The starting design is an antibody Fv modelled against a DUF551 domain-containing protein, with its long CDR-H3 loop at the centre of the interface.

Target sequence: MKWNKFALRKTDEEEKQYFGTDEIWSEPVPDSEEMVLVSDGVTIWLDEWYSDTDGANLMDSDALGLYWMPLPELPKEVNNDSEV

Starting design: VH: EVQLVESGGGLVQPGGSLRLSCAASGFTFSFFYMNWVRQAPGKGLEWVGEIENEDNSYTTHYAESVKGRFTISRDDSKNSLYLQMNSLKTEDTAVYYCARGGPPHGAIPPGKQLNAPWGQGTTVTVSS VL: DIVMTQTPLSLSVTPGQPASISCKSSQSLQKRKRYTSLNWVLQKPGQSPQRLIYEVSYRFSGVPDRFSGSGSGTDFTLKISRVEAEDVGVYYCMQTLGPHTFGQGTKLEIK

Co-folded model of the target and the binder:
């Protein structure tokens, strides 16, 4: 289990031309509209990665300096084994 | 660095048609949404419409005042944005600007966007 | 469409003095806790418009720190702490929550 950190890095000249900014989020970042686990090192909560014309951040928190990881897969237990 | 150059303006009669172009350079055109904004003589700014990027299926949005008469398109291989204007009215007389839209993806943090200039504008005059 | 209303429409300021421009929207521009789609644009005399501020308070690169934006919900303010001669022009607020709309503009003049 590995936490990713929301951090910024400087763009190089090609990236600056491509993104139009001096800084971008360091990879990896969540996919657009992905719900993720978020932590400040003390608690864990859910939030959503969201972007619009003003940029990308967590929907309900400021991501810089926080940690994240993808949601785990849902439990696989189903009633398909109910035959005798 | 970033440049946007509009062209295709001119004098046209009411009911006529005109096609504006915007040539882009200095950035990865296909990455960004693009906008048309106009300004009637002595008046304020009015948004005309927006076209999204390929990842968002080139979806277009229009101001109510132009919906059904104007069509925005783009050709990413030519770094070009277009505005097809049909059924022109005298109220469409304005300087037309193209402008780069917001970032299309989740790599761009808030507060870090570099300013992108608008174009210099191209003048459309609709009169008899 | 969301209506944007600016006050005042004209402002005359002695150099070195502060200026304040109000912008009100017909509905909240706040999308969740973090996103408020309110921008400020300046058009200097004889020039194309230029962006100043996005998301209420973030300055674009190259915009002096004497410009500051604030507000929430439906009420927003652009302040210039000390007006300089180069600040003359027409200031527009603009929302991008729905189909983009601008305020009427505020013309800032010296003296």

Residues are numbered sequentially along each chain. In CDR-H3, VH A107, I108 and L114 form backbone hydrogen bonds with target W25, A56 and G20, respectively. CDR-H1 rests against the target helix bearing Q17, Y18 and F19, while CDR-L1 lies over target Y50 and the loop from M59 to S61. All structures and binding effects described here are computed rather than measured. Each design is made from, and compared with, the best one so far, called the baseline.

## Design 1: VH P109Q/VL R32I

The paired swap VH P109Q/VL R32I is predicted to destabilize binding. In the baseline, VH P109 nestles against target L8, E23, I24 and W25, and VL R32 lies against target M59. The variant cannot be placed reliably on the target. Polar glutamine may suit the proline's largely nonpolar site poorly, but the effects of the two swaps cannot be separated.

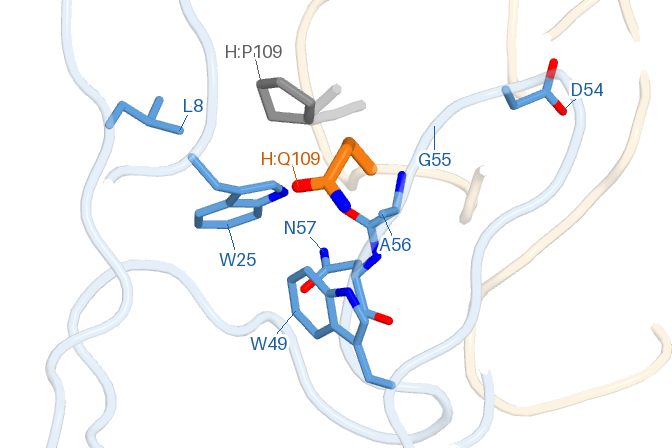
VH P109Q overlaid on the baseline pose, with the old side chain gray, the new one orange and target residues, including L8, W25 and A56, blue. Dashes in these pictures mark polar contacts in a single prediction; the text follows the consensus of the predictions, so the two can differ.

## Design 2: VH K112N

Predicted affinity following VH K112N turns out lower. The lysine forms a salt bridge with target E23, and its backbone hydrogen-bonds to target T21. No dependable pose emerges for the variant, but asparagine is shorter and uncharged, so loss of the ion pair is a plausible cause.

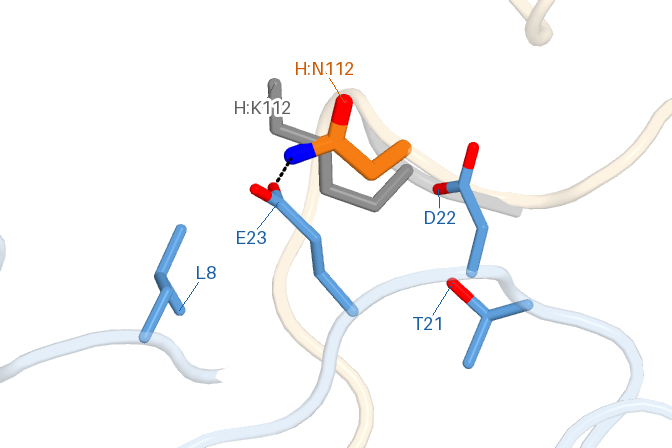
VH K112N beside target T21, D22 and E23.

## Design 3: VH K112F/L114H

Introducing VH K112F/L114H lowers the binder's modelled affinity. Phenylalanine cannot reproduce the salt bridge to target E23, and histidine puts a polar ring where leucine lies against target K16, G20 and T21. Either could be responsible, and the variant's own contacts are uncertain. The starting design remains the baseline.

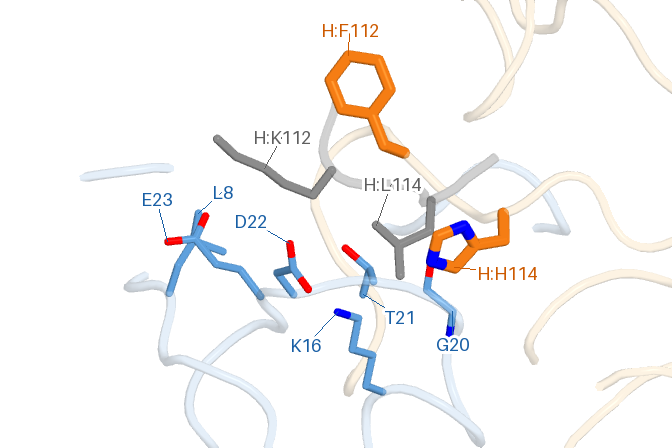
VH K112F/L114H with target K16, G20, T21 and E23.

## Design 4: VH G106D

For the VH G106D variant, predicted binding improves greatly. Glycine only grazes the target around W49 and S51. Aspartate reaches into this space, fitting against target S32 and W49 and hydrogen-bonding to the S32 backbone and to S51. The gain probably comes from a short carboxylate finding well-placed donors.

Nearby, VH P104 gains contact with target D52 and T53, and VH H105 with target F19, although VH I108 and Q113 no longer rest on target T21 and D54, respectively. This design becomes the baseline.

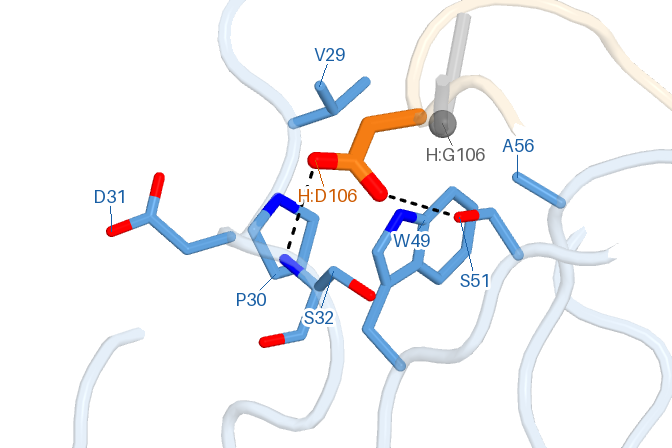
VH G106D among target D31, S32, W49 and S51.

## Design 5: VH F31L

The VH F31L swap is computed to be strongly destabilizing for binding. Phenylalanine touches both Y18 and F19 on the target helix, whereas leucine reaches only Y18. Packing is also lost between VH T28 and target Y18, and between VH P104 and target D52 and T53. In this setting, leucine seems to give up part of the aromatic patch while adding no interaction of its own.

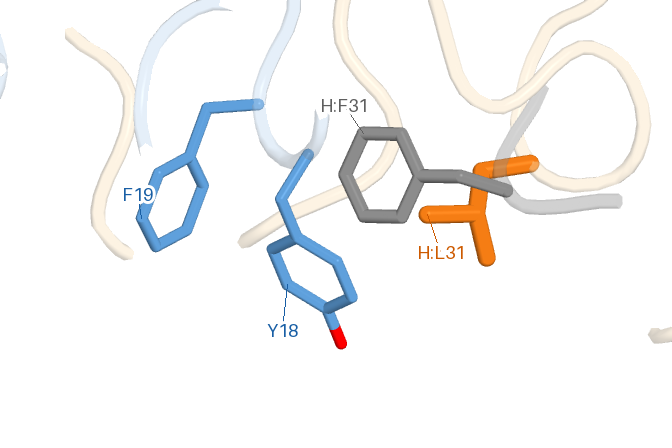
VH F31L next to target Y18 and F19.

## Design 6: VH P109G

Affinity following VH P109G is predicted to be much lower. Glycine removes the ring that sits against target L8, E23, I24 and W25, and frees a backbone that proline restrains. Both effects could contribute, though the variant's pose is too uncertain to tell.

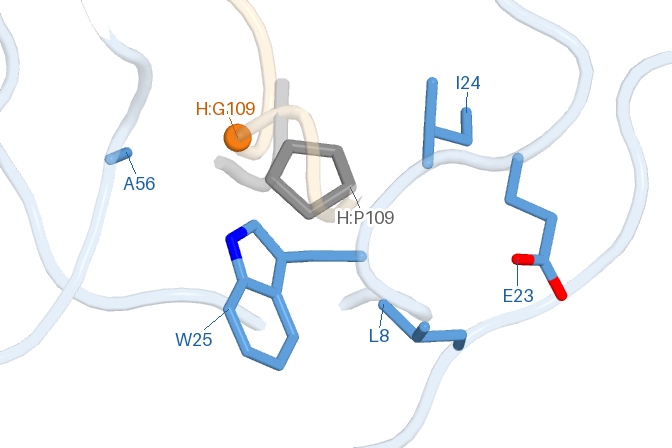
VH P109G overlaid on the baseline pose, near target L8, E23, I24 and W25.

## Design 7: VH P109M

Introducing VH P109M sharply lowers the expected affinity. Methionine retains target L8 and W25 and reaches L64, but lets go of E23 and I24. Some contacts appear elsewhere, yet VH P104 parts from target D52 and T53, and VH D106 loses its packing against target S32. Taken with the glutamine and glycine designs, this suggests that the site depends on proline's compact shape and rigidity as well as its nonpolar surface.

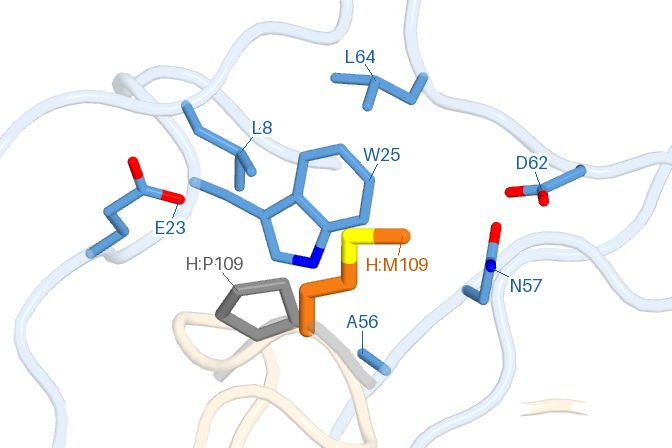
VH P109M with target L8, E23, W25 and L64.

## Design 8: VH Y33Q

For the VH Y33Q variant, modelled binding deteriorates markedly. Tyrosine leans on target T53, which glutamine scarcely reaches, and VH P104 again loses target D52 and T53. A new salt bridge from VL R51 to target D54 and a backbone hydrogen bond from VL Y35 to target M59 do not compensate. The broad ring may support this target loop better than a flexible amide can. The baseline still carries VH G106D alone.

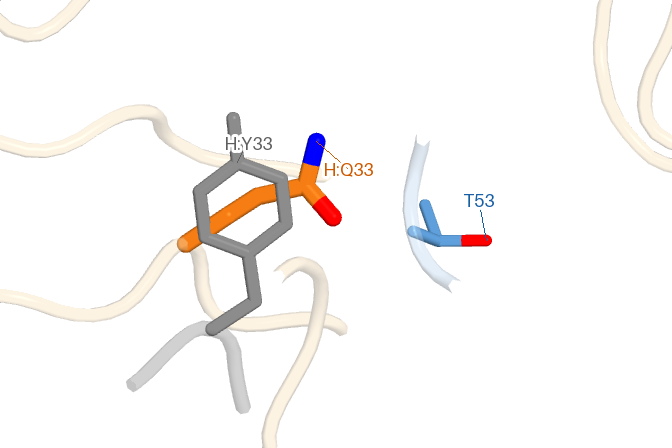
VH Y33Q beside target T53.

## Design 9: VH P103I/K112R

The combination VH P103I/K112R is predicted to stabilize binding. Proline at VH 103 only skims target D52 and T53, whereas isoleucine settles against target F19, which VH F31 ceases to touch. Arginine preserves the salt bridge to target E23 and adds a backbone hydrogen bond with target D22. Nonpolar cover for an aromatic ring and a positive charge beside an acid both make chemical sense, but neither swap can be credited alone. Both enter the baseline.

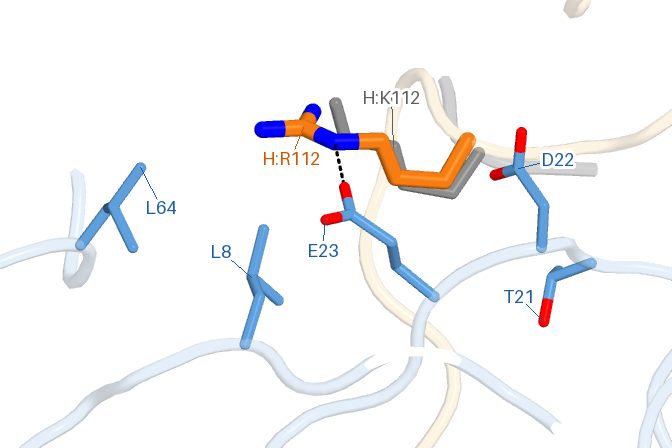
VH K112R near target T21, D22 and E23.

## Design 10: VH L114E

Computed affinity following VH L114E comes out lower. Leucine spans target K16, G20, T21 and D22 and makes a backbone hydrogen bond with G20. Glutamate keeps only a marginal contact with G20, and a new backbone bond between VH G111 and target D54 does not offset the loss. A carboxylate may prefer solvent to this surface, especially with target D22 and E23 close by.

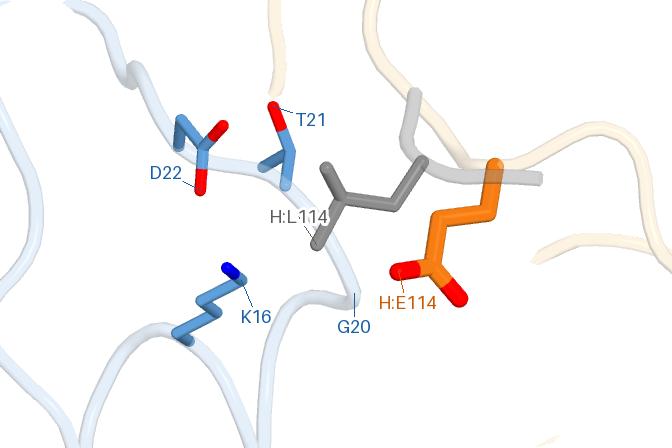
VH L114E with target K16, G20, T21 and D22.

## Design 11: VH G102N/VL N39H

Introducing VH G102N/VL N39H keeps predicted affinity about where it was. Asparagine at VH 102 lies against target T53 and hydrogen-bonds to its backbone, where glycine made little contact. VL N39 only brushes target D54, and histidine there has no consistent partner. Elsewhere, VL K31 gains a salt bridge with target D54, while VH P104 and Q113 lose their hold on target T53. Such gains and losses may cancel, and neither swap is kept.

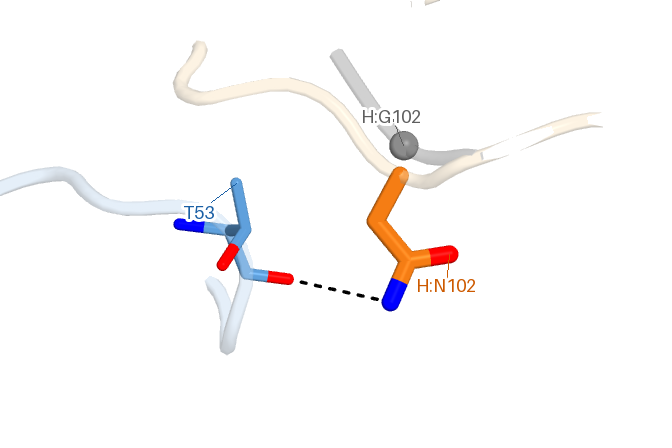
VH G102N beside target T53.

## Design 12: VL K33R

For the VL K33R variant, binding is expected to persist essentially unchanged. Both side chains form a salt bridge with target D60, and arginine's extra contact with target M59 brings no evident benefit. Either positive residue appears to serve, and the baseline retains lysine.

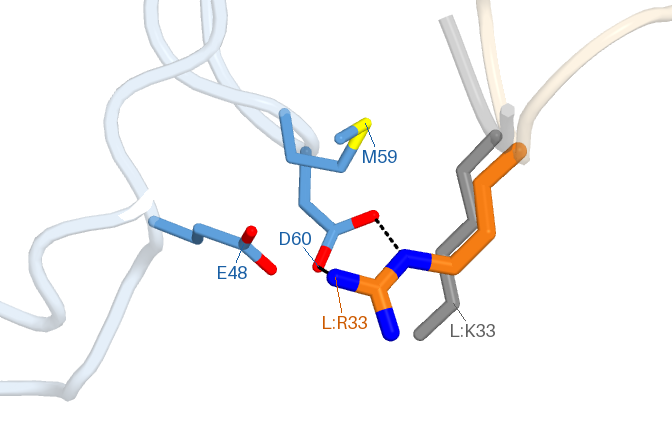
VL K33R near target E48, M59 and D60.

## Design 13: VH F27L/I103D

The predicted effect of VH F27L/I103D is a large destabilization of binding. In the baseline, VH F27 hardly meets target Q17, while VH I103 rests on target F19. The variant yields no trustworthy pose. Placing a charge against that aromatic ring could be costly, but the swap at VH 27 might also alter the shape of CDR-H1, so the cause remains open.

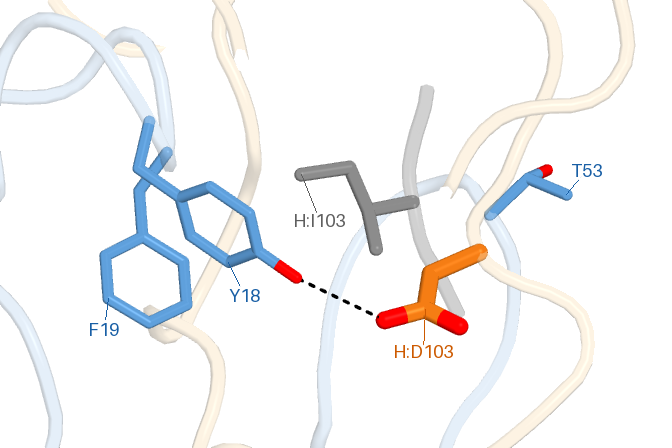
VH I103D with target Y18, F19 and T53.

## Design 14: VH F31T

Modelled affinity following VH F31T turns out higher. In this baseline, the phenylalanine touches only target Y18. Threonine keeps that contact and adds a hydrogen bond to the Y18 backbone. The contrast with VH F31L has two plausible sources: threonine offers a hydroxyl that leucine lacks, and VH I103 now covers target F19, perhaps making the large ring dispensable. The swap joins the baseline.

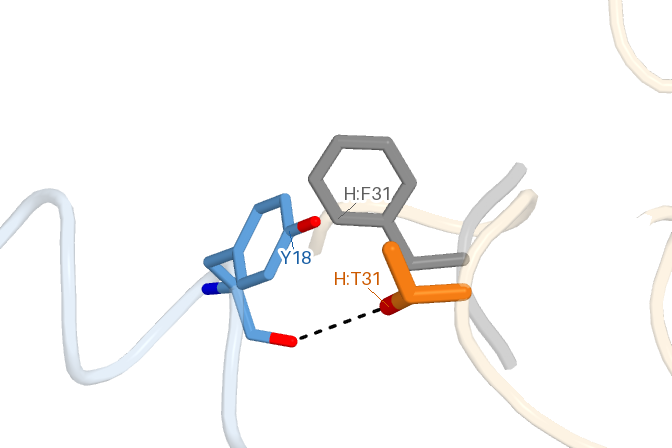
VH F31T next to target Y18.

## Design 15: VH I103N

Introducing VH I103N leaves computed affinity about the same. Isoleucine's contact with target F19 gives way to a hydrogen bond from asparagine to the backbone of target Y18, apparently an even trade. The position thus seems to tolerate a neutral polar side chain as well as a nonpolar one. Isoleucine stays in the baseline.

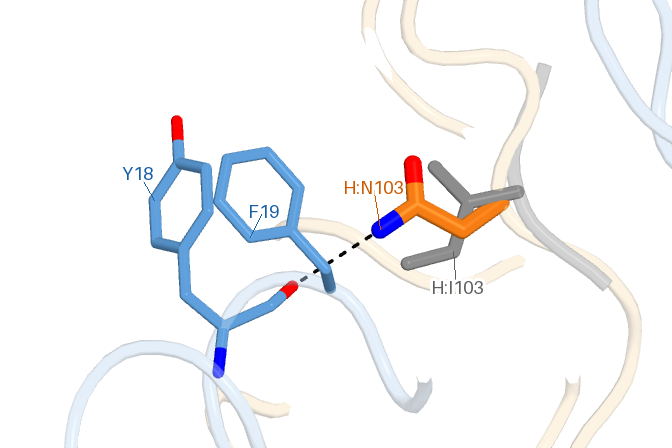
VH I103N beside target Y18 and F19.

## Design 16: VH F32M

For the VH F32M variant, binding is predicted to deteriorate. Phenylalanine spreads across target Y18, F19 and G20, whereas methionine holds only F19, and VH I103 loses its own contact with that residue. The flat ring probably both covers the end of the helix and helps organize neighbouring side chains. The swap is not kept.

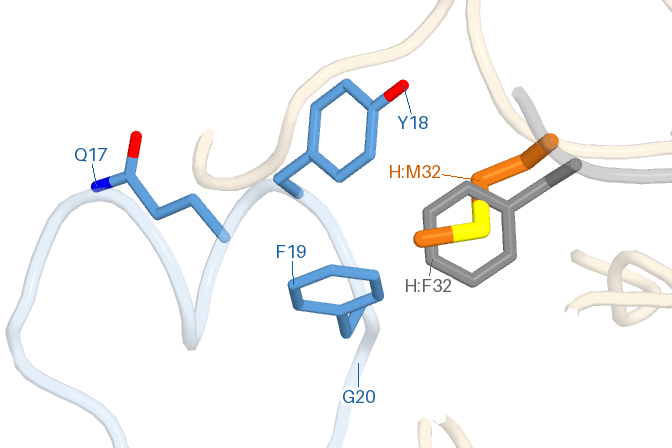
VH F32M with target Q17, Y18, F19 and G20.

## The resulting interface

The best design overall is design 14, which carries VH F31T/P103I/G106D/K112R with an unchanged VL. It has a confidently modelled interface and is predicted to bind far better than the starting design.

Its sequence: VH: EVQLVESGGGLVQPGGSLRLSCAASGFTFSTFYMNWVRQAPGKGLEWVGEIENEDNSYTTHYAESVKGRFTISRDDSKNSLYLQMNSLKTEDTAVYYCARGGIPHDAIPPGRQLNAPWGQGTTVTVSS VL: DIVMTQTPLSLSVTPGQPASISCKSSQSLQKRKRYTSLNWVLQKPGQSPQRLIYEVSYRFSGVPDRFSGSGSGTDFTLKISRVEAEDVGVYYCMQTLGPHTFGQGTKLEIK

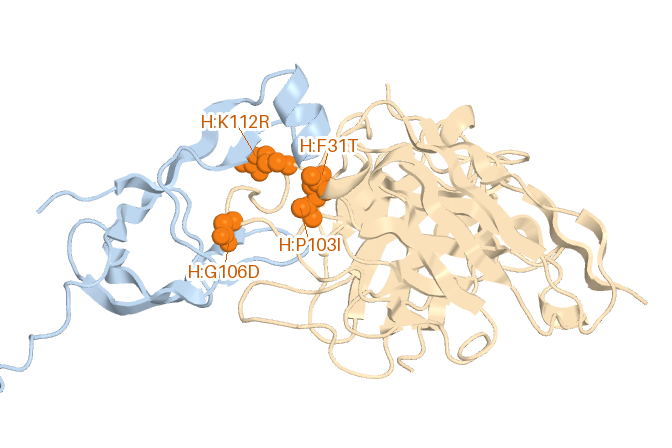
The whole final complex, with the target pale blue, the binder pale orange and the side chains of VH F31T/P103I/G106D/K112R as orange spheres.

The predictions favor a binder whose CDR-H3 carries the interface, pairing its backbone with the target's at G20, D22, W25 and A56. Aspartate at VH 106 gives the clearest gain, engaging target S32, W49 and S51 despite the like charge of nearby D31. Proline is preferred at VH 109 against target L8 and W25, a positive side chain at VH 112 for target E23, and leucine at VH 114 for the surface around target G20.

At the target helix, the predictions favor an aromatic ring at VH 32, an uncharged isoleucine or asparagine at VH 103 and, in that context, a small hydrogen-bonding threonine at VH 31. Tyrosine at VH 33 suits target T53, and either lysine or arginine at VL 33 suits target D60. The swaps to avoid are those that replace the proline at VH 109, remove the charge at VH 112, trade the rings at VH 32 or 33 for flexible chains, or put leucine at VH 31 while that position still covers target F19. Acidic side chains need the appropriate site: the one at VH 106 finds hydrogen-bond partners, whereas an acid is disfavored at VH 114 and possibly at VH 103.